Designing a minibinder for an archaeal protein kinase

An aspartate in a His-Gly-Asp loop marks this site on the target, a non-specific serine/threonine protein kinase from Archaea. The binder has 67 residues and three helices. All structures and binding changes here are computed, not measured.

Target sequence: MKPKILAQGAEAIITQDQDKVIKLRTEKSYRLPELDQKIRRQRTKSESKLLTKAAEIIPVPKILKTNNTNSIEMQHIPGLRLSEHLDTLENKNKIAKTIGTQIAKLHNADIIHGDLTTSNMILSEDHQERIDNNQTTSSTSRASSDIHSASEARSEITEPKAREISPQKLFFIDFGLAFIHKHAEHKAVDLHLIKQALEAKHTIYSEELFAALLKAYTKEANNAEEILKRLEQVEKRGRYKQAY

Starting binder: MNPEKEKELEELAIEVKKEIIIKFGTSPDEDDEMEYMKERHKKLVEEKPEFANARPYYFFRRFYKDL

Backbone model:
């Protein structure tokens, strides 16, 4: 199959080639050329490093290769993009708790994501857990050797394994603005980003979803009390103030 | 966030980097640097409230770090 463009934004072109995604950082003409090249190289290296580190902590795309200057090739994640699907999912509050736990795990490793929106979150199902009983092979009639099955002891027809569980994984993508920092201020800004994304895109459910997210975050995050105090300060900066 | 806002925040970060070097030198204390950047963003917001949200502030700080 030929590669196809999945997205083309201000920072990068994202192309799918089969089960791979290629992110290519493009030039920005309004920057000085040397500055632009430096920023693209630094962000490409940083994204690769942070995806590698995050892969030990939460579900993220596996890096396949990078030129460390402007291009990263990674695993394609098929599934439900939360920006388009979250409001209609019956388990939306459980998903919000998973978001909170995964953000906390990143923050416990001092990883600041920097672009926490539901468009950067993909709910993926693992369909390969169902292949253990070979149910897809129903054409045994092509074997004129039905004698094989008749000659075996029929001590008991065992039922197939329980059908299911298709464990869903919630993938975080786009670590293009991510960096490492210990300070609670940066972690609070990260939380404020997802709060605003929920308010903008998931308006009807945003209060309940953020409450569920924050409860799970608080349970998992180291130093949650200081981070939440900083979040209140960050929210004050984002609000209209009466006094001046 | 649109490209015009992004360009404006990038220009602010470049300006603030120069100001920090003049005031604190080339190896500023991290807390001094952070507080200076917060104050300069606050001044931008006073003139242009559309930059008040966390995303413009984060973009500004992230770009500063790239310099």
């Amino acid at each position: 199959m030929k590669p196809k463009i999945l997205a083309q934004g201000a920072e990068a072109i994202i192309t799918q080639d089969q089960d791979k995604v290629i992110k290519l950082r493009t030039e920005k003409s309004y920057r000085l050329p040397e500055l632009d090249q430096k920023i693209r190289r630094q962000r490409t290296k940083s994204e690769s490093k942070l995806l590698t580190k995050a892969a030990e902590i939460i579900p993220v795309p596996k890096i396949l290769k990078t030129n460390n200057t402007n291009s990263i090739e990674m695993q394609h994640i098929p599934g439900l993009r939360l920006s388009e699907h979250l409001d209609t999912l019956e388990n939306k509050n459980k998903i919000a708790k998973t978001i909170g736990t995964q953000i906390a795990k990143l923050h416990n490793a001092d990883i600041i994501h920097g672009d926490l929106t539901t468009s950067n979150m993909i709910l993926s199902e693992d369909h390969q857990e169902r292949i253990d009983n070979n149910q897809t092979t129903s054409s045994t009639s092509r074997a004129s050797s039905d004698i094989h099955s008749a000659s075996e002891a029929r001590s008991e027809i065992t039922e197939p394994k329980a059908r299911e569980i298709s464990p869903q994984k919630l993938f975080f993508i786009d670590f293009g603005l991510a960096f490492i920092h210990k300070h609670a201020e940066h972690k609070a800004v990260d939380l404020h980003l997802i709060k605003q994304a929920l308010e903008a895109k998931h308006t009807i459910y945003s209060e309940e979803l953020f409450a569920a997210l924050l409860k799970a975050y608080t349970k998992e995050a180291n130093n949650a009390e200081e981070i939440l105090k900083r979040l209140e300060q960050v929210e004050k900066r984002g609000r209209y103030k009466q006094a001046y | 966030m649109n490209p015009e806002k992004e360009k404006e925040l990038e220009e602010l970060a470049i300006e603030v980097k120069k100001e920090i070097i003049i005031k604190f030198g080339t190896s500023p204390d991290e807390d001094d640097e952070m507080e200076y950047m917060k104050e300069r963003h606050k001044k931008l917001v006073e003139e242009k409230p559309e930059f008040a949200n966390a995303r413009p502030y984060y973009f500004f700080r992230r770009f500063y770090k790239d310099l």

Each step makes replacements in the reference, the best binder so far. They carry forward only when the variant becomes the new reference.

Step 1. Problem: Binder Glu10, in helix 1, hydrogen-bonds to and rests against target Tyr30, and forms a salt bridge with target Arg31. What does p.Glu10Ser do? Solution: Predicted affinity decreases sharply, and no reliable binding arrangement emerges. Serine probably lacks the reach and charge to hold both partners.

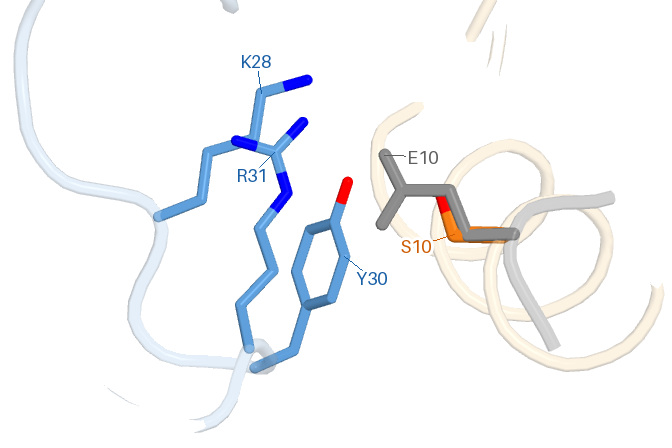
Shown on the reference pose is p.Glu10Ser, with the old side chain gray, the new one orange and target Lys28, Tyr30 and Arg31 blue. Dashes in these pictures mark polar contacts in a single prediction; some don't hold up in repeat predictions, and the text doesn't count them.

Step 2. Problem: In binder helix 3, Arg62 touches target Leu177 and Phe179, while Asp66 pairs with target Arg43. Just beyond, binder Leu67 meets target Leu35. How does p.Arg62Lys/p.Asp66Tyr/p.Leu67Trp fare? Solution: It underperforms badly in silico and cannot be placed with confidence. The added rings may crowd the interface, though no replacement is isolated.

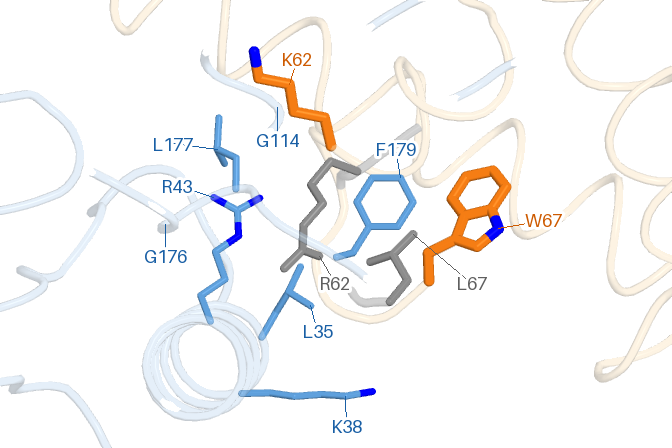
Overlaid on the reference pose, p.Arg62Lys/p.Leu67Trp appears with target Leu35, Arg43 and Leu177.

Step 3. Problem: Binder Met34, in helix 2, lies against target His183 and Glu185. Binder Arg61, in helix 3, hydrogen-bonds to target His186, and binder Leu67 touches target Leu35. What follows from p.Met34Asn/p.Arg61Gln/p.Leu67Val? Solution: The variant is predicted to bind far worse, with its placement uncertain. All three side chains shorten, so lost reach is plausible.

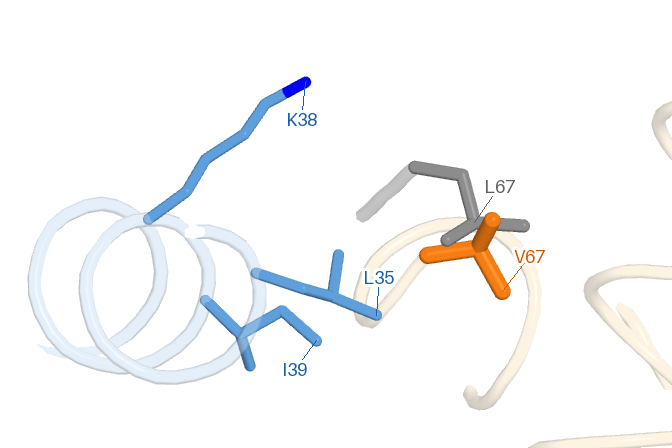
Target Leu35, Lys38 and Ile39 accompany p.Leu67Val on the reference pose.

Step 4. Problem: In binder helix 2, Lys38 touches target Glu185 and Arg237, while Glu46 has no lasting partner. Binder Tyr58, in helix 3, nestles among target Ile112, Phe179, Val189 and Leu193. What does p.Lys38Glu/p.Glu46Lys/p.Tyr58Leu do? Solution: It is expected to hurt greatly and yields no dependable pose. Leucine may underfill the tyrosine's hydrophobic pocket, but the charge reversals could also contribute.

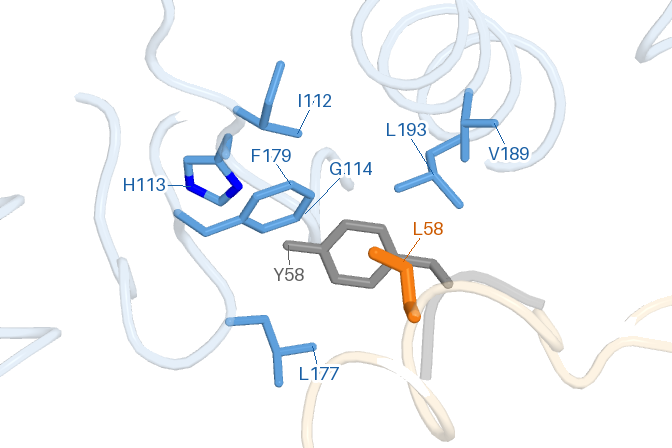
Here p.Tyr58Leu appears with target Ile112, Phe179, Val189 and Leu193.

Step 5. Problem: Binder Glu10 pairs with target Arg31, while binder Lys38 sits near the like charges of target Arg230 and Arg237. How does p.Glu10Asp/p.Lys38Asp compare? Solution: It is predicted to diminish binding severely, leaving the contacts unclear. Aspartate at position 10 keeps the charge but may be too short, although the two effects cannot be separated.

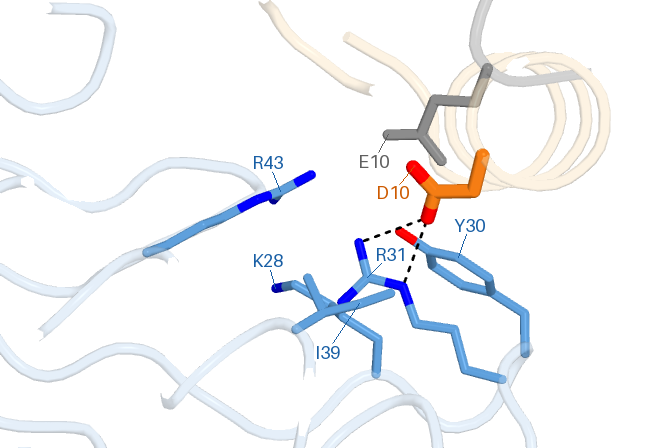
Target Tyr30 and Arg31 are drawn with p.Glu10Asp.

Step 6. Problem: Binder Glu10 engages target Tyr30 and Arg31, and binder Tyr57, in helix 3, leans on target Val189. What about p.Glu10Ile/p.Tyr57Lys? Solution: Predicted affinity decreases steeply, with no trustworthy pose. Isoleucine cannot supply glutamate's polar bonds, and lysine may suit a hydrophobic neighbour poorly.

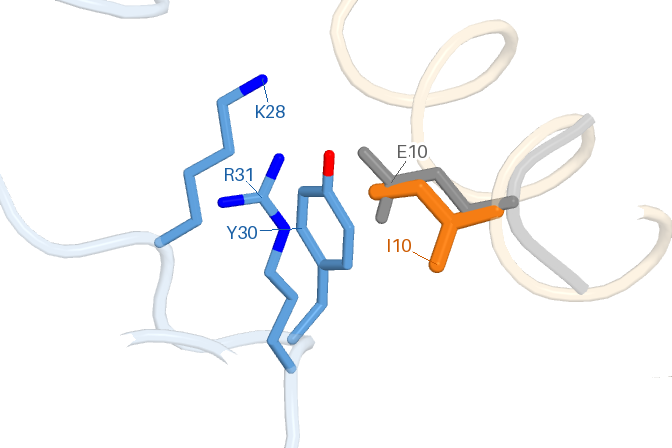
The reference pose frames p.Glu10Ile with target Tyr30 and Arg31.

Step 7. Problem: Binder Lys7, in helix 1, rests on target Tyr30, and binder Asp66 contacts target Ile39 and Arg43. What does p.Lys7Phe/p.Asp66Pro do? Solution: This pair is predicted to bind much worse and has no settled placement. Proline may distort the end of helix 3, though phenylalanine could share the blame.

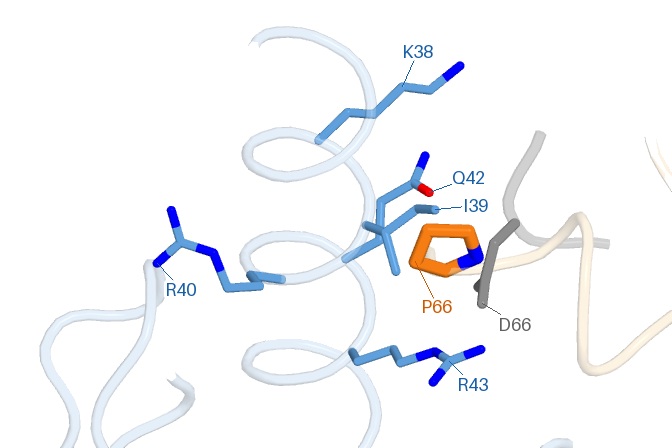
On the reference pose, p.Asp66Pro appears with target Ile39, Gln42 and Arg43.

Step 8. Problem: Binder Phe59, in helix 3, has no steady partner. Binder Arg62 lies near the like-charged target Arg43, which pairs with binder Asp66. How does p.Phe59Tyr/p.Arg62Gln/p.Asp66Ile fare? Solution: It is predicted to boost binding greatly and becomes the reference. The pose shifts, and binder Tyr59 and Gln62 both hydrogen-bond to target Arg43. The glutamine also bonds to the backbone of target Gly176, while binder Ile66 fits against target Lys38, Ile39 and Gln42. Reduced repulsion and new contacts probably outweigh the lost salt bridges, but the credit belongs to the set.

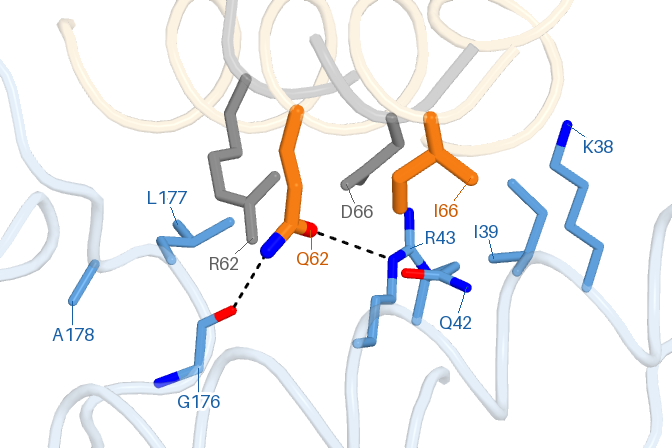
Target Ile39, Gln42, Arg43 and Gly176 are shown with p.Arg62Gln/p.Asp66Ile.

Step 9. Problem: Binder Met34 now grazes target Glu185 and His186, binder Tyr59 bonds to target Arg43, and binder Ile66 meets target Ile39. What follows from p.Met34Thr/p.Tyr59Asp/p.Ile66Val? Solution: The variant strongly underperforms in silico, without a credible pose. Smaller side chains at 59 and 66 may lose their fit against the target helix.

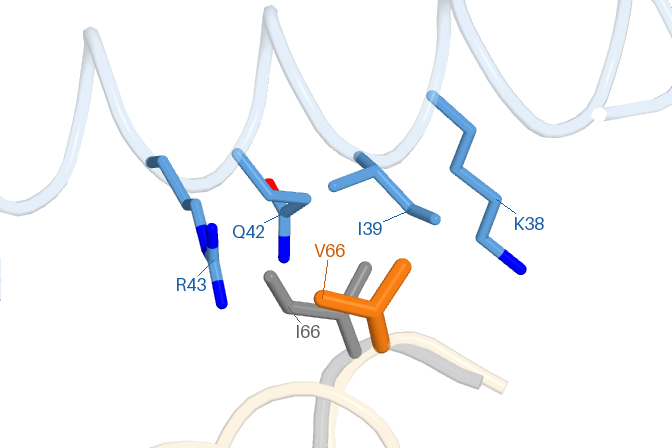
This view shows p.Ile66Val with target Lys38, Ile39 and Gln42.

Step 10. Problem: Binder Lys38 forms a salt bridge with target Glu185. In binder helix 3, Arg61 touches target Phe179, and Phe63 touches target Ile39. What does p.Lys38Met/p.Arg61Lys/p.Phe63Leu do? Solution: It is expected to hurt. Binder Leu63 keeps its partner, but binder Met38 and Lys61 find no stable ones, and binder Tyr59 loses its hydrogen bond to target Arg43. These losses plausibly add up.

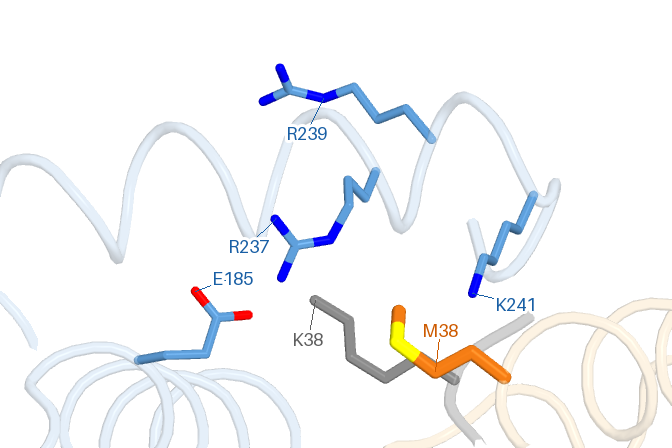
Target Glu185, Arg237 and Arg239 accompany p.Lys38Met.

Step 11. Problem: Binder Pro56, early in helix 3, makes no consistent target contact. How does p.Pro56Val compare? Solution: Predicted affinity increases, and the variant becomes the reference. The valine touches target Tyr244, while binder His41 gains contacts with target Arg239 and Tyr240. Valine may offer a better resting surface for the target's C-terminal tail.

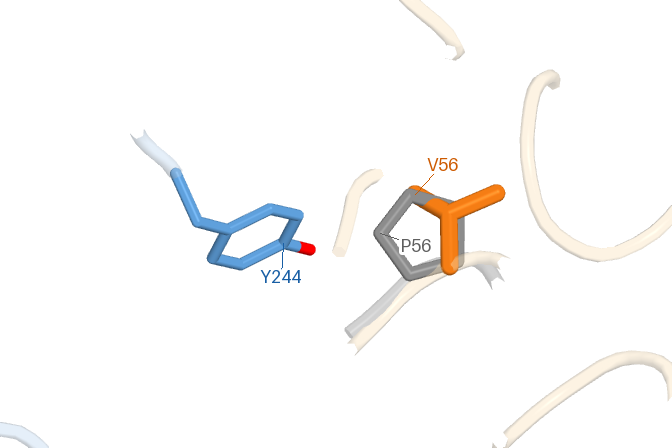
Here p.Pro56Val is drawn with target Tyr244.

Step 12. Problem: Binder Arg55, in helix 3, forms a salt bridge with target Asp115, the His-Gly-Asp aspartate, and hydrogen-bonds to target Tyr244. What about p.Arg55Phe? Solution: It is predicted to diminish binding drastically, and no convincing complex results. Phenylalanine can make neither bond, which likely explains the loss.

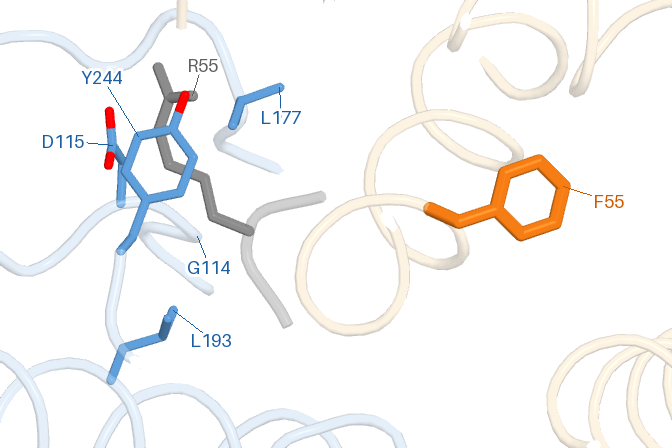
Laid onto the reference pose, p.Arg55Phe appears with target Asp115, Leu177 and Tyr244.

Step 13. Problem: Binder Met34 now lacks a steady partner. Binder Lys38 pairs with target Glu185 but lies near target Arg230, Arg237 and Arg239. What does p.Met34Asp/p.Lys38Asp do? Solution: It outperforms the reference in silico and takes its place. Binder Asp38 forms a salt bridge with target Arg239, while binder Asp34 brushes target His181 and His186. Negative charge seems to suit this arginine-rich patch despite target Glu185, though neither replacement is isolated. Acids at position 38 fare differently in steps 4 and 5, perhaps because of the accompanying replacements or the earlier pose.

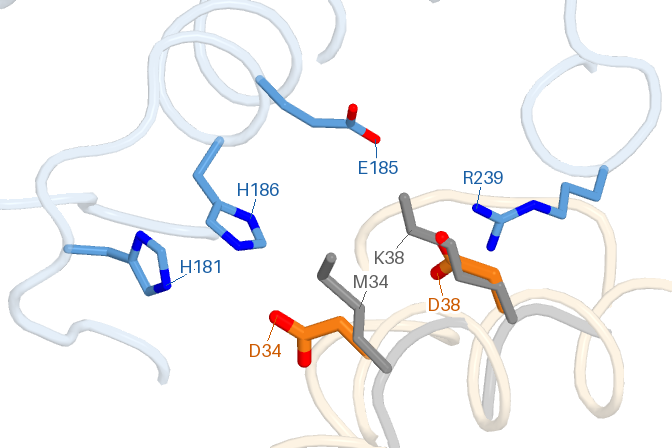
Target His181, Glu185, His186 and Arg239 are shown with p.Met34Asp/p.Lys38Asp.

Step 14. Problem: The binder's N-terminal Met1 and helix 1 Glu6 both skim target Ala10, and its helix 2 Val45 touches target Arg239. How does p.Met1Val/p.Glu6Asn/p.Val45Tyr fare? Solution: It is predicted to bind worse. The new residues hydrogen-bond to target Tyr244, Glu11 and Arg239, respectively. However, binder His41 loses its packing against target Tyr240, and binder Ala52 and Asn53 lose contacts with target Gln242. Disturbing the tail may cost more than the new bonds repay.

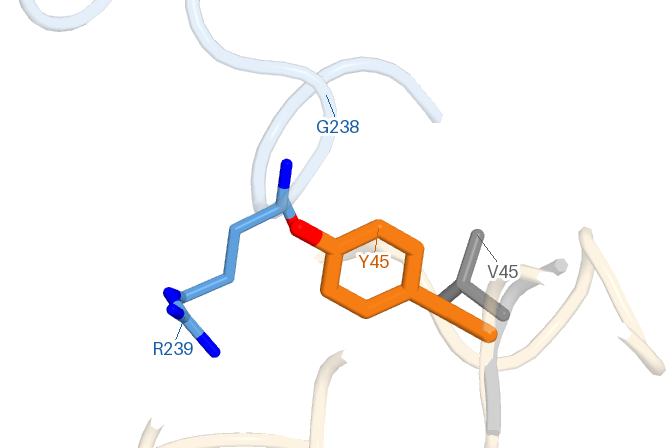
This view shows p.Val45Tyr with target Gly238 and Arg239.

Step 15. Problem: Binder Glu10 still holds target Tyr30 and Arg31. What does p.Glu10Ala do? Solution: Predicted affinity decreases sharply. Alanine keeps neither partner, and target Tyr30 trades binder Lys7 for binder Pro3 and Glu6. As with serine, glutamate's length and charge appear to be missed.

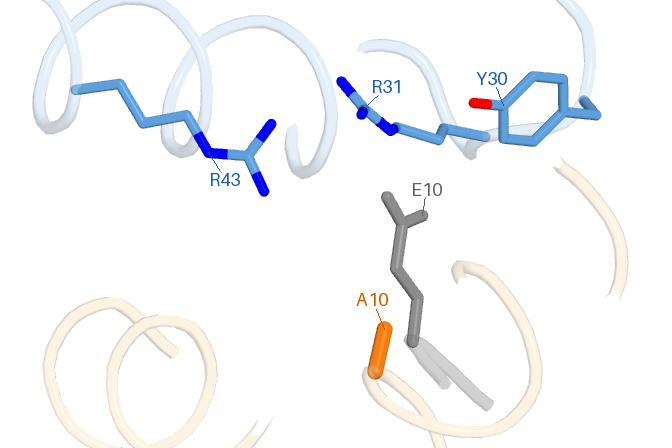
Target Tyr30, Arg31 and Arg43 accompany p.Glu10Ala.

Step 16. Problem: Binder Glu30, in helix 2, hydrogen-bonds to target His181. Binder Ala52, in a loop, pairs backbones with target Lys241 and Gln242, and binder Ile66 meets target Ile39. What follows from p.Glu30Gln/p.Ala52Leu/p.Ile66Thr? Solution: It is expected to hurt severely, leaving the pose in doubt. Leucine may crowd the backbone pairing and threonine may weaken hydrophobic contact, but the cause is unresolved.

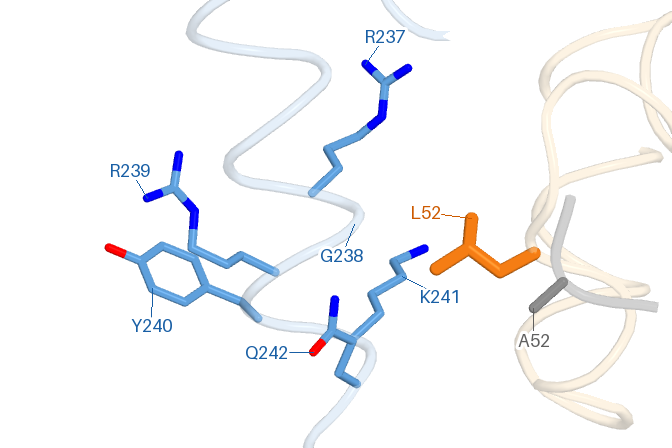
Here p.Ala52Leu appears with target Arg239, Lys241 and Gln242.

The best design overall comes from step 13 and is predicted to bind far better than the start. It carries p.Met34Asp/p.Lys38Asp/p.Pro56Val/p.Phe59Tyr/p.Arg62Gln/p.Asp66Ile.

Final binder: MNPEKEKELEELAIEVKKEIIIKFGTSPDEDDEDEYMDERHKKLVEEKPEFANARVYYYFRQFYKIL

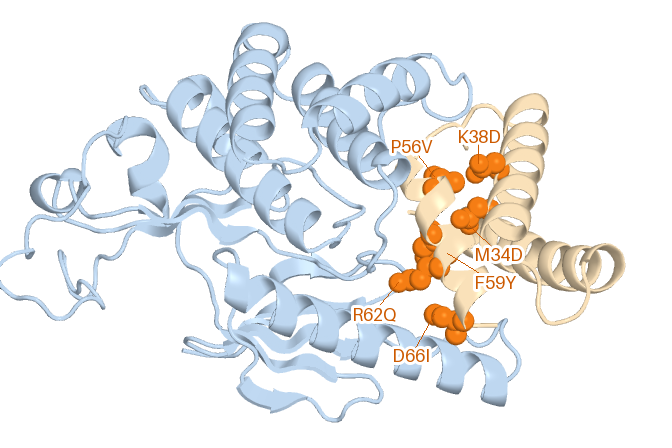
The final complex shows the target in pale blue and the binder in pale orange, with side chains changed from the start as orange spheres.

The predictions favor an interface centred on binder helix 3: arginine at 55 for target Asp115, valine at 56 for target Tyr244, and tyrosine at 58 against target Phe179 and Val189. As a group, they also favor neutral hydrogen-bonding side chains at 59 and 62 for target Arg43, with hydrophobic isoleucine at 66 for target Ile39.

Elsewhere on the binder, they favor glutamate at 10 for target Tyr30 and Arg31. The target's tail is met by aspartate at 38 (introduced alongside aspartate at 34), histidine at 41, and backbone bonds from 52 and 53.

The clearest things to avoid are a small neutral residue at binder position 10 and a nonpolar ring at 55. Combined replacements argue more tentatively against shrinking 58, 59 or 66 and against enlarging 45 or 52.